A minibinder against hemerythrin from Azonexaceae

The surface covered by the binder was largely helical, with hydrophobic side chains lying beside charged and polar ones. It belonged to hemerythrin from Azonexaceae, and the binder was a helical protein of 68 residues. All structures and binding effects described here were computed, and none was measured.

Target sequence: MPPVQPLVTWSSDFNLDLPEIDDQHRLLADLINKVWQVTVDQHADPARTLAIIQALERYTITHFTQEEVFMREIDFSGFVAHKQAHQQFIARISDEKAKVLAGQRLHLDIVHYLKDWLINHILVADREYAVEYARRKEPASRLGLFFKRLFA

Starting binder sequence: SKSLIEEFAEEFADSEDIEEMKKFLEILKDLAEDPVLYSPEQRKMFRRFYEVAKRVYEKRLERQRRAQ

Co-folded model of the target and the binder:
């Protein structure tokens, strides 16, 4: 079988100059590529597919929590709209997980949606808070560290 | 070893920044009130943290008013 090409190829355009968030975005991209691999594999074990969509859901919640803490720390002006986008994406992942639990296979168009959503969210929505933070030049607080321990 | 609630209470009590305490309360409220991201069990835990943090914050505000 030819090797499966990744759906998301990392670009330096995704870097926000926020190393912890940038690392989390890379891990999300890796998880979406794993969802892609099990979706294109016509012999994929349904238990494997479920495990990967569950891992994506859990890590996405952890990551969004850290972003929302960061956005509160810097008093980001676009917090409400950004959080609504997070909630909509989680709701979509939860819907797809429920379909997998009911015995359905993932559709290719869902994985393309996840990829397109992530790339656009990083390049547009996340860059908004990164730019606003850079203009304020305030030191980071310890709140992010505390909330990381809650989800560890 | 200390529980997460005990570690939280100690870290919050050590804060000297009223604005940081206020942000901590805002975050805990966001978490406790988000049924899309968090389970009922998680929201219950966040609500417990919120009540502890709110009590510390209100005592700190009362001390500041008396010092004026």
């Amino acid at each position: 079988m030819p090797p499966v090409q990744p759906l998301v190829t990392w670009s330096s355009d995704f870097n926000l100059d926020l190393p912890e968030i940038d690392d989390q975005h890379r891990l999300l991209a890796d998880l979406i590529n794993k969802v892609w691999q099990v979706t294109v594999d016509q012999h994929a074990d349904p238990a494997r597919t479920l495990a990967i969509i569950q891992a994506l859901e859990r890590y996405t919640i952890t990551h969004f929590t850290q972003e929302e803490v960061f956005m509160r720390e810097i008093d980001f002006s676009g917090f409400v709209a950004h959080k609504q986008a997070h909630q909509q994406f989680i709701a979509r992942i939860s819907d797809e997980k429920a379909k997998v639990l009911a015995g359905q296979r993932l559709h290719l168009d869902i994985v393309h949606y996840l990829k397109d959503w992530l790339i656009n969210h990083i390049l547009v929505a996340d860059r908004e808070y990164a730019v606003e933070y850079a203009r304020r030049k305030e030191p980071a607080s310890r709140l992010g560290l505390f909330f990381k321990r809650l989800f560890a | 070893s200390k529980s997460l609630i005990e570690e939280f209470a100690e870290e919050f009590a050590d804060s000297e920044d009223i604005e940081e305490m206020k942000k901590f309360l805002e975050i805990l409220k966001d978490l406790a009130e988000d049924p899309v991201l968090y389970s009922p069990e998680q929201r219950k835990m966040f609500r417990r943290f919120y009540e502890v943090a709110k009590r510390v914050y209100e005592k700190r505000l009362e001390r500041q008013r008396r010092a004026q």

(1) In simulations of the complex, the E7R, L28H, L37F mutant was predicted to bind far less favorably than the starting design. Binder E7 had formed a salt bridge with target R149, L28 had packed on target F147, and L37 on target I61, Q87 and I90. No reliable pose emerged, so charge repulsion and a polar histidine against F147 remained only possible causes.

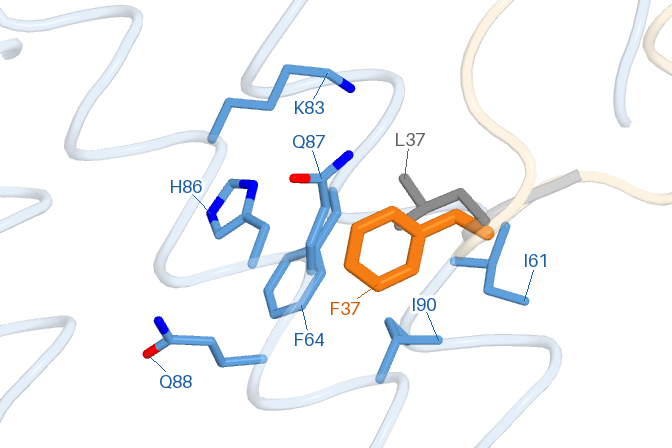
L37F overlaid on the earlier pose near target I61, Q87 and I90, with the old side chain gray, the new one orange and target residues blue. In every panel, a dashed line is a polar contact in that particular model; a bond that most other predictions lack is treated as absent in the text.

(2) With F24V and L28W, predicted affinity fell far below that of the starting design. Binder F24 had rested on target L143, F146 and F147, and L28 on F147. The mutant could not be placed confidently; shrinking one side chain while enlarging its neighbor may have spoiled the fit to this hydrophobic patch.

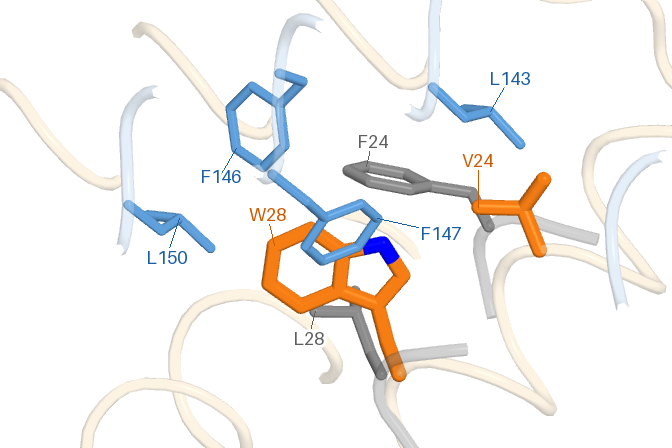
F24V and L28W overlaid on the earlier pose near target L143, F146 and F147.

(3) V36I, Y38F and F49M presumably made the binder far inferior to the starting design. In the binder's loop, I36 added target A91 to its contacts with Q87 and I90, while M49 still met target F146 and L150. F38 stayed on target I61 and F151 but lacked the hydroxyl that had hydrogen-bonded to T65, a plausible cost that these combined swaps could not isolate.

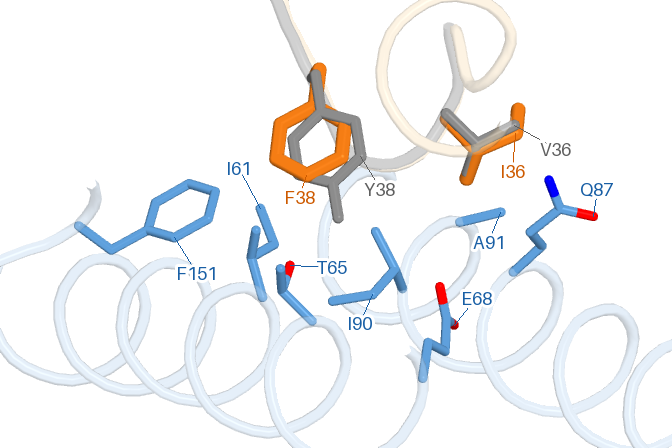
V36I and Y38F near target I61, T65, I90 and A91.

(4) The I27K, F46Q mutant was modelled as binding far less favorably than the starting design. Binder I27 had lain against target V69, R72 and F147, and F46 against target L150 and F151. No dependable pose was found, perhaps because both swaps put polar groups against largely nonpolar surface.

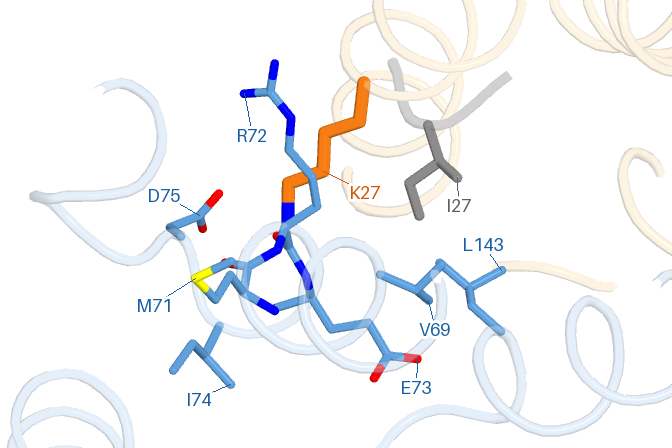
I27K overlaid on the earlier pose near target V69, R72 and E73.

(5) For I27V with L31F, computed affinity improved greatly over the starting design, and this mutant became the best design so far. In the binder's second helix, V27 kept the isoleucine's contacts. L31 had touched target F147, whereas F31 spread across target T65, E68, V69 and F151. The ring probably filled this surface better, possibly helped by its smaller neighbor. Binder F8, E11 and F12 also gained hydrophobic contacts, although the salt bridges from binder E20 and K23 disappeared.

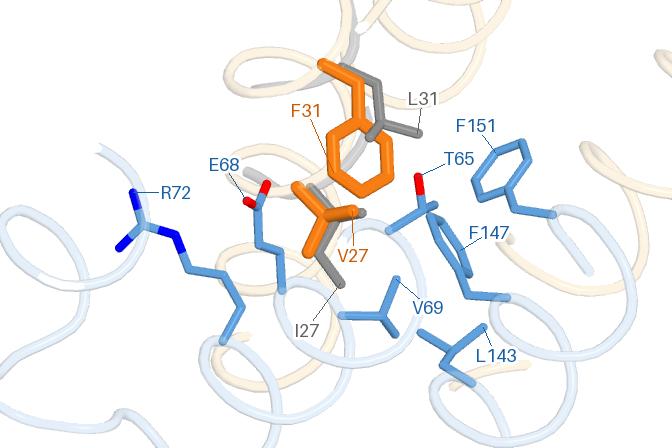
I27V and L31F near target T65, E68, V69, F147 and F151.

(6) F8L and L28E were expected to leave the binder far inferior to the best design so far. Binder F8 had covered target F146 and F147, and L28 had met F147 and F151. The pose became uncertain, consistent with losing an aromatic ring and placing a carboxylate among phenylalanines.

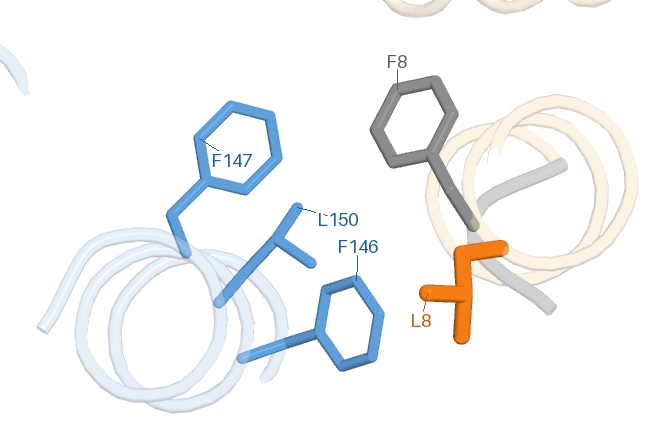
F8L overlaid on the earlier pose near target F146, F147 and L150.

(7) The L28I, D30N mutant was modelled as binding far less favorably than the best design so far, with no trustworthy pose. Binder D30 had formed a salt bridge with target R72, which neutral asparagine could not reproduce. Isoleucine, branching closer to the backbone than leucine, may also have fitted target F147 and F151 poorly.

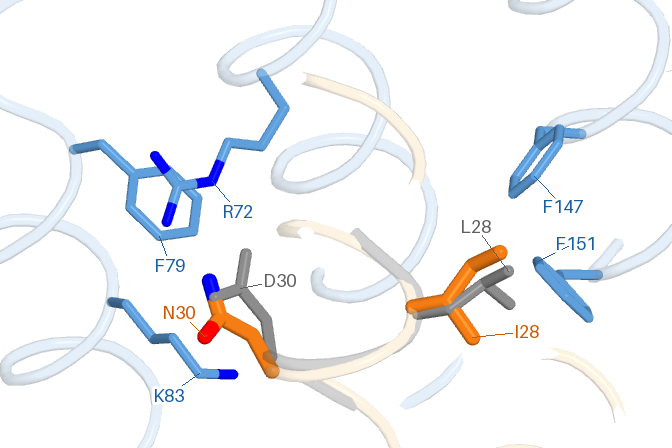
L28I and D30N overlaid on the earlier pose near target R72, F79, F147 and F151.

(8) With E20N and K23E, predicted affinity dropped sharply from the best design so far. Binder E20 had hydrogen-bonded to target S141 and packed on L143, while K23 had bonded to the backbone of target E73. Both replacements only grazed the target. Glutamate could not donate the lysine's hydrogen bond, and nearby acidic residues may have repelled it.

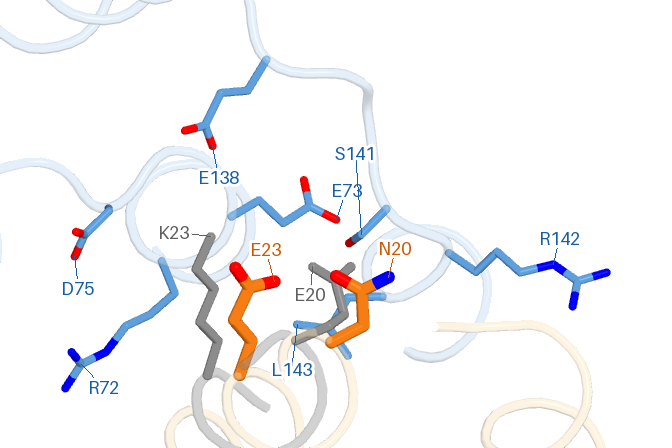
E20N and K23E near target E73, D75, S141 and L143.

(9) K23R with Y38F presumably made the binder inferior to the best design so far. Binder R23 preserved the bond to the target E73 backbone and lay against R72 and D75. F38 lost the hydrogen bond to target T65 and scarcely reached I61, which made the missing hydroxyl the likelier cause.

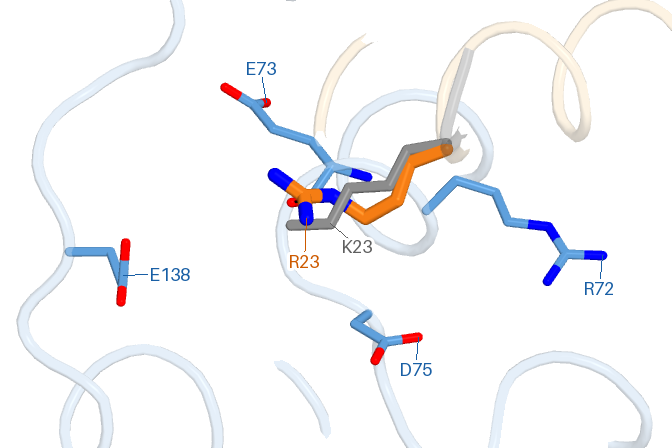
K23R near target R72, E73 and D75.

(10) The V27W, D30L mutant was computed to bind far less favorably than the best design so far, and its placement was unresolved. Tryptophan may have been too bulky for the space binder V27 had occupied among target V69, R72 and F147. Leucine also removed the charge that had paired binder D30 with R72.

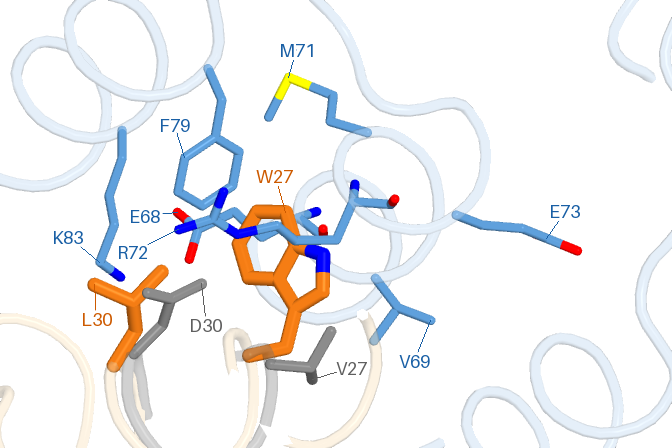
V27W and D30L overlaid on the earlier pose near target V69, R72 and F79.

(11) For F12Y, E26K and F46Y, modelled affinity was greatly diminished versus the best design so far. Binder F12 had contacted target L143, F46 had contacted target F151, and E26 had paired with target R72. Without a credible pose, neither the added hydroxyls nor the reversed charge could be singled out.

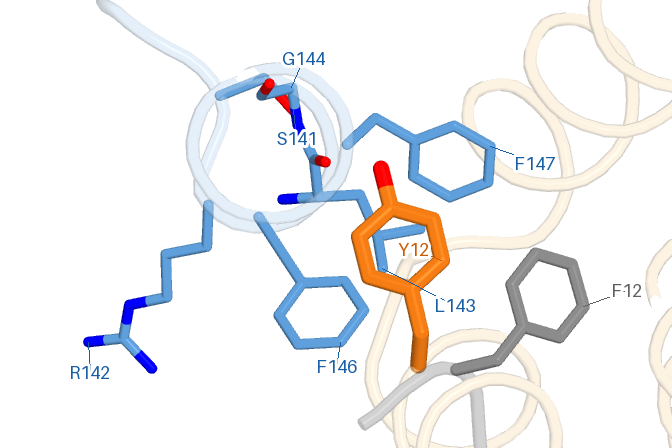
F12Y overlaid on the earlier pose near target R142, L143 and F146.

(12) K23R, E26L and R63E were predicted to make the binder superior to the best design so far, and all were carried forward. Binder R23 again lay against target R72 and D75 while bonding to the E73 backbone. L26 gave up the salt bridge but still packed on R72, perhaps suiting the arginine's nonpolar stem. Binder position 63 made no lasting contact before or after, and the gain could not be assigned to one swap.

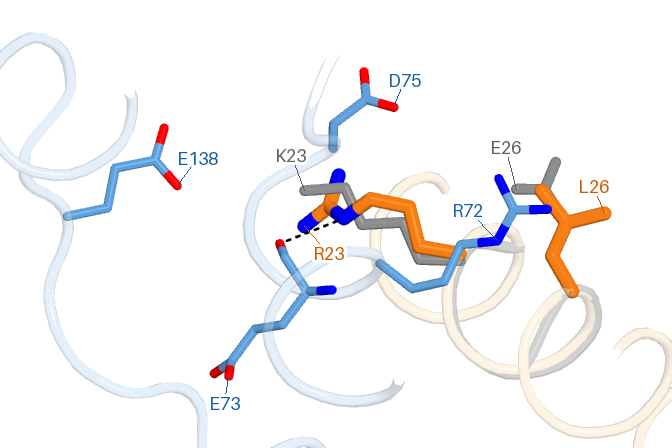
K23R and E26L near target R72, E73 and D75.

(13) The E16Y, E20M mutant was predicted to bind less favorably than the best design so far. Binder Y16 reached target R142 and L143 from a previously unengaged loop position, while M20 kept L143 but lost the bond to target S141. Binder L4 and F8 lost contact with target L150 and F147, respectively, suggesting that shifts along the first helix offset the added packing.

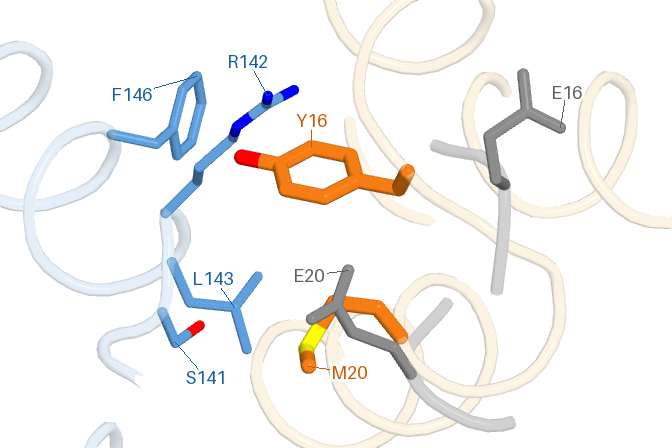
E16Y and E20M near target S141, R142 and L143.

(14) With F8M, E16Y and L37Y, expected affinity fell far below the best design so far. Binder M8 exchanged target F147 for L150, and Y16 touched target R142. Y37 added target F64, H86 and a hydrogen bond to E68. These gains did not explain the outcome, although losing the ring at binder position 8 may have contributed.

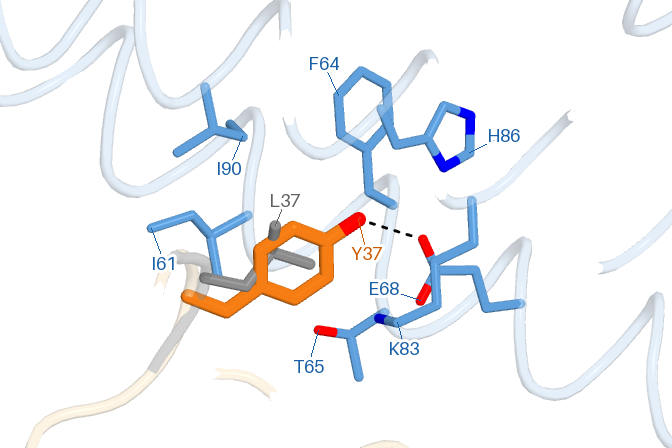
L37Y near target F64, E68, H86 and I90.

(15) K2L, E20A and L26R presumably left the binder inferior to the best design so far. Binder position 2 remained out of steady contact, and A20 lost target S141 and L143. R26 still packed on target R72 but brought like charges together, a probable penalty.

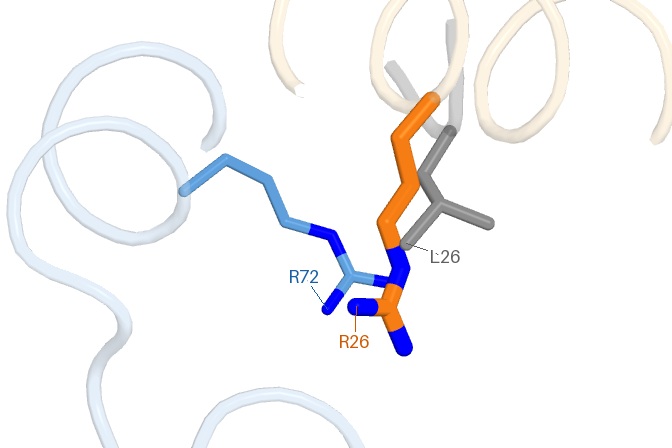
L26R beside target R72.

(16) The L4M, E11A, L37F mutant was modelled as binding less favorably than the best design so far. Binder M4 and A11 retained target L150 and F146, respectively, and F37 added target F64, E68 and H86. However, binder L28 lost target F151 and Y38 lost target I61, so the larger ring may have displaced its neighbors.

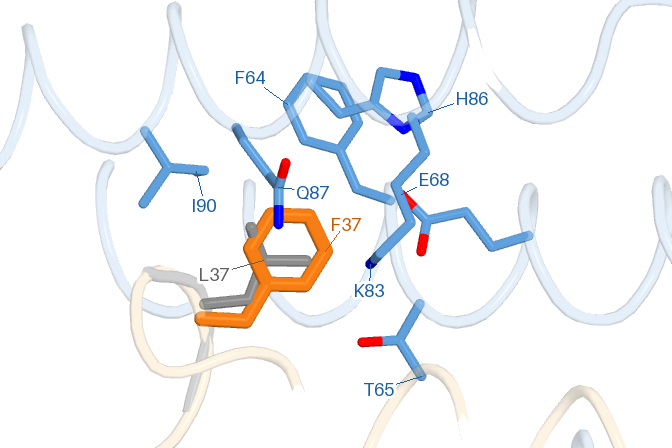
L37F near target F64, E68, H86 and I90.

(17) With L4I, D14E and E20V, predicted affinity stayed about level with the best design so far, and the swaps were not kept. Binder I4 still met target L150, and E14 preserved the salt bridge with target R142. V20 kept target L143 without bonding to S141, suggesting that this bond was dispensable, although a new salt bridge from binder R23 to target E138 may have compensated.

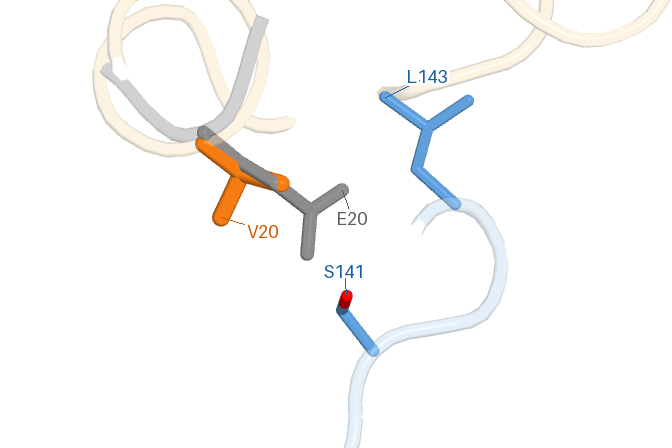
E20V near target S141 and L143.

The best design overall was mutant 12, carrying I27V, L31F, K23R, E26L and R63E. It was predicted to bind far better than the starting design, with a confidently modelled interface.

Final binder sequence: SKSLIEEFAEEFADSEDIEEMKRFLLVLKDFAEDPVLYSPEQRKMFRRFYEVAKRVYEKRLEEQRRAQ

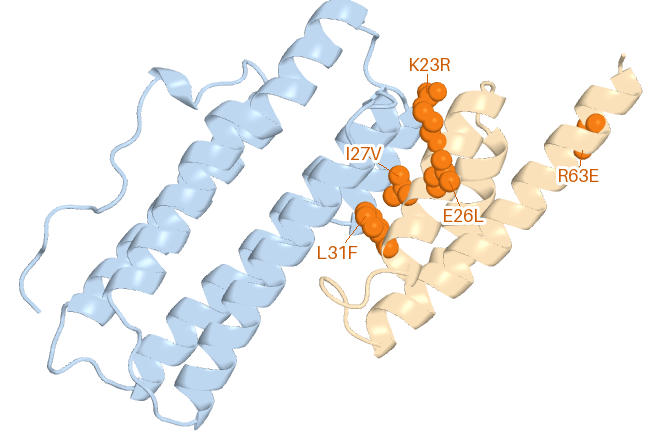
The final complex, with the target pale blue, the binder pale orange and side chains that differ from the start as orange spheres.

Although swaps were always tested in combination, the predictions favored hydrophobic coverage of target L143, F146, F147, L150 and F151, with phenylalanine at binder positions 8, 12, 24 and 46 and leucine at 28. Against target V69 and its neighbors, they favored a small valine at 27 paired with phenylalanine at 31. Around target R72, the preferred binder had arginine at 23 reaching the E73 backbone, leucine at 26 and aspartate at 30. In the loop, it kept leucine at 37 and a tyrosine at 38 bonding to target T65. The predictions argued against polar groups on the hydrophobic patch, positive charge at 26 or 27, removing the charge at 30 or the hydroxyl at 38, and aromatic bulk at 27, 28 or 37, even where that bulk added contacts.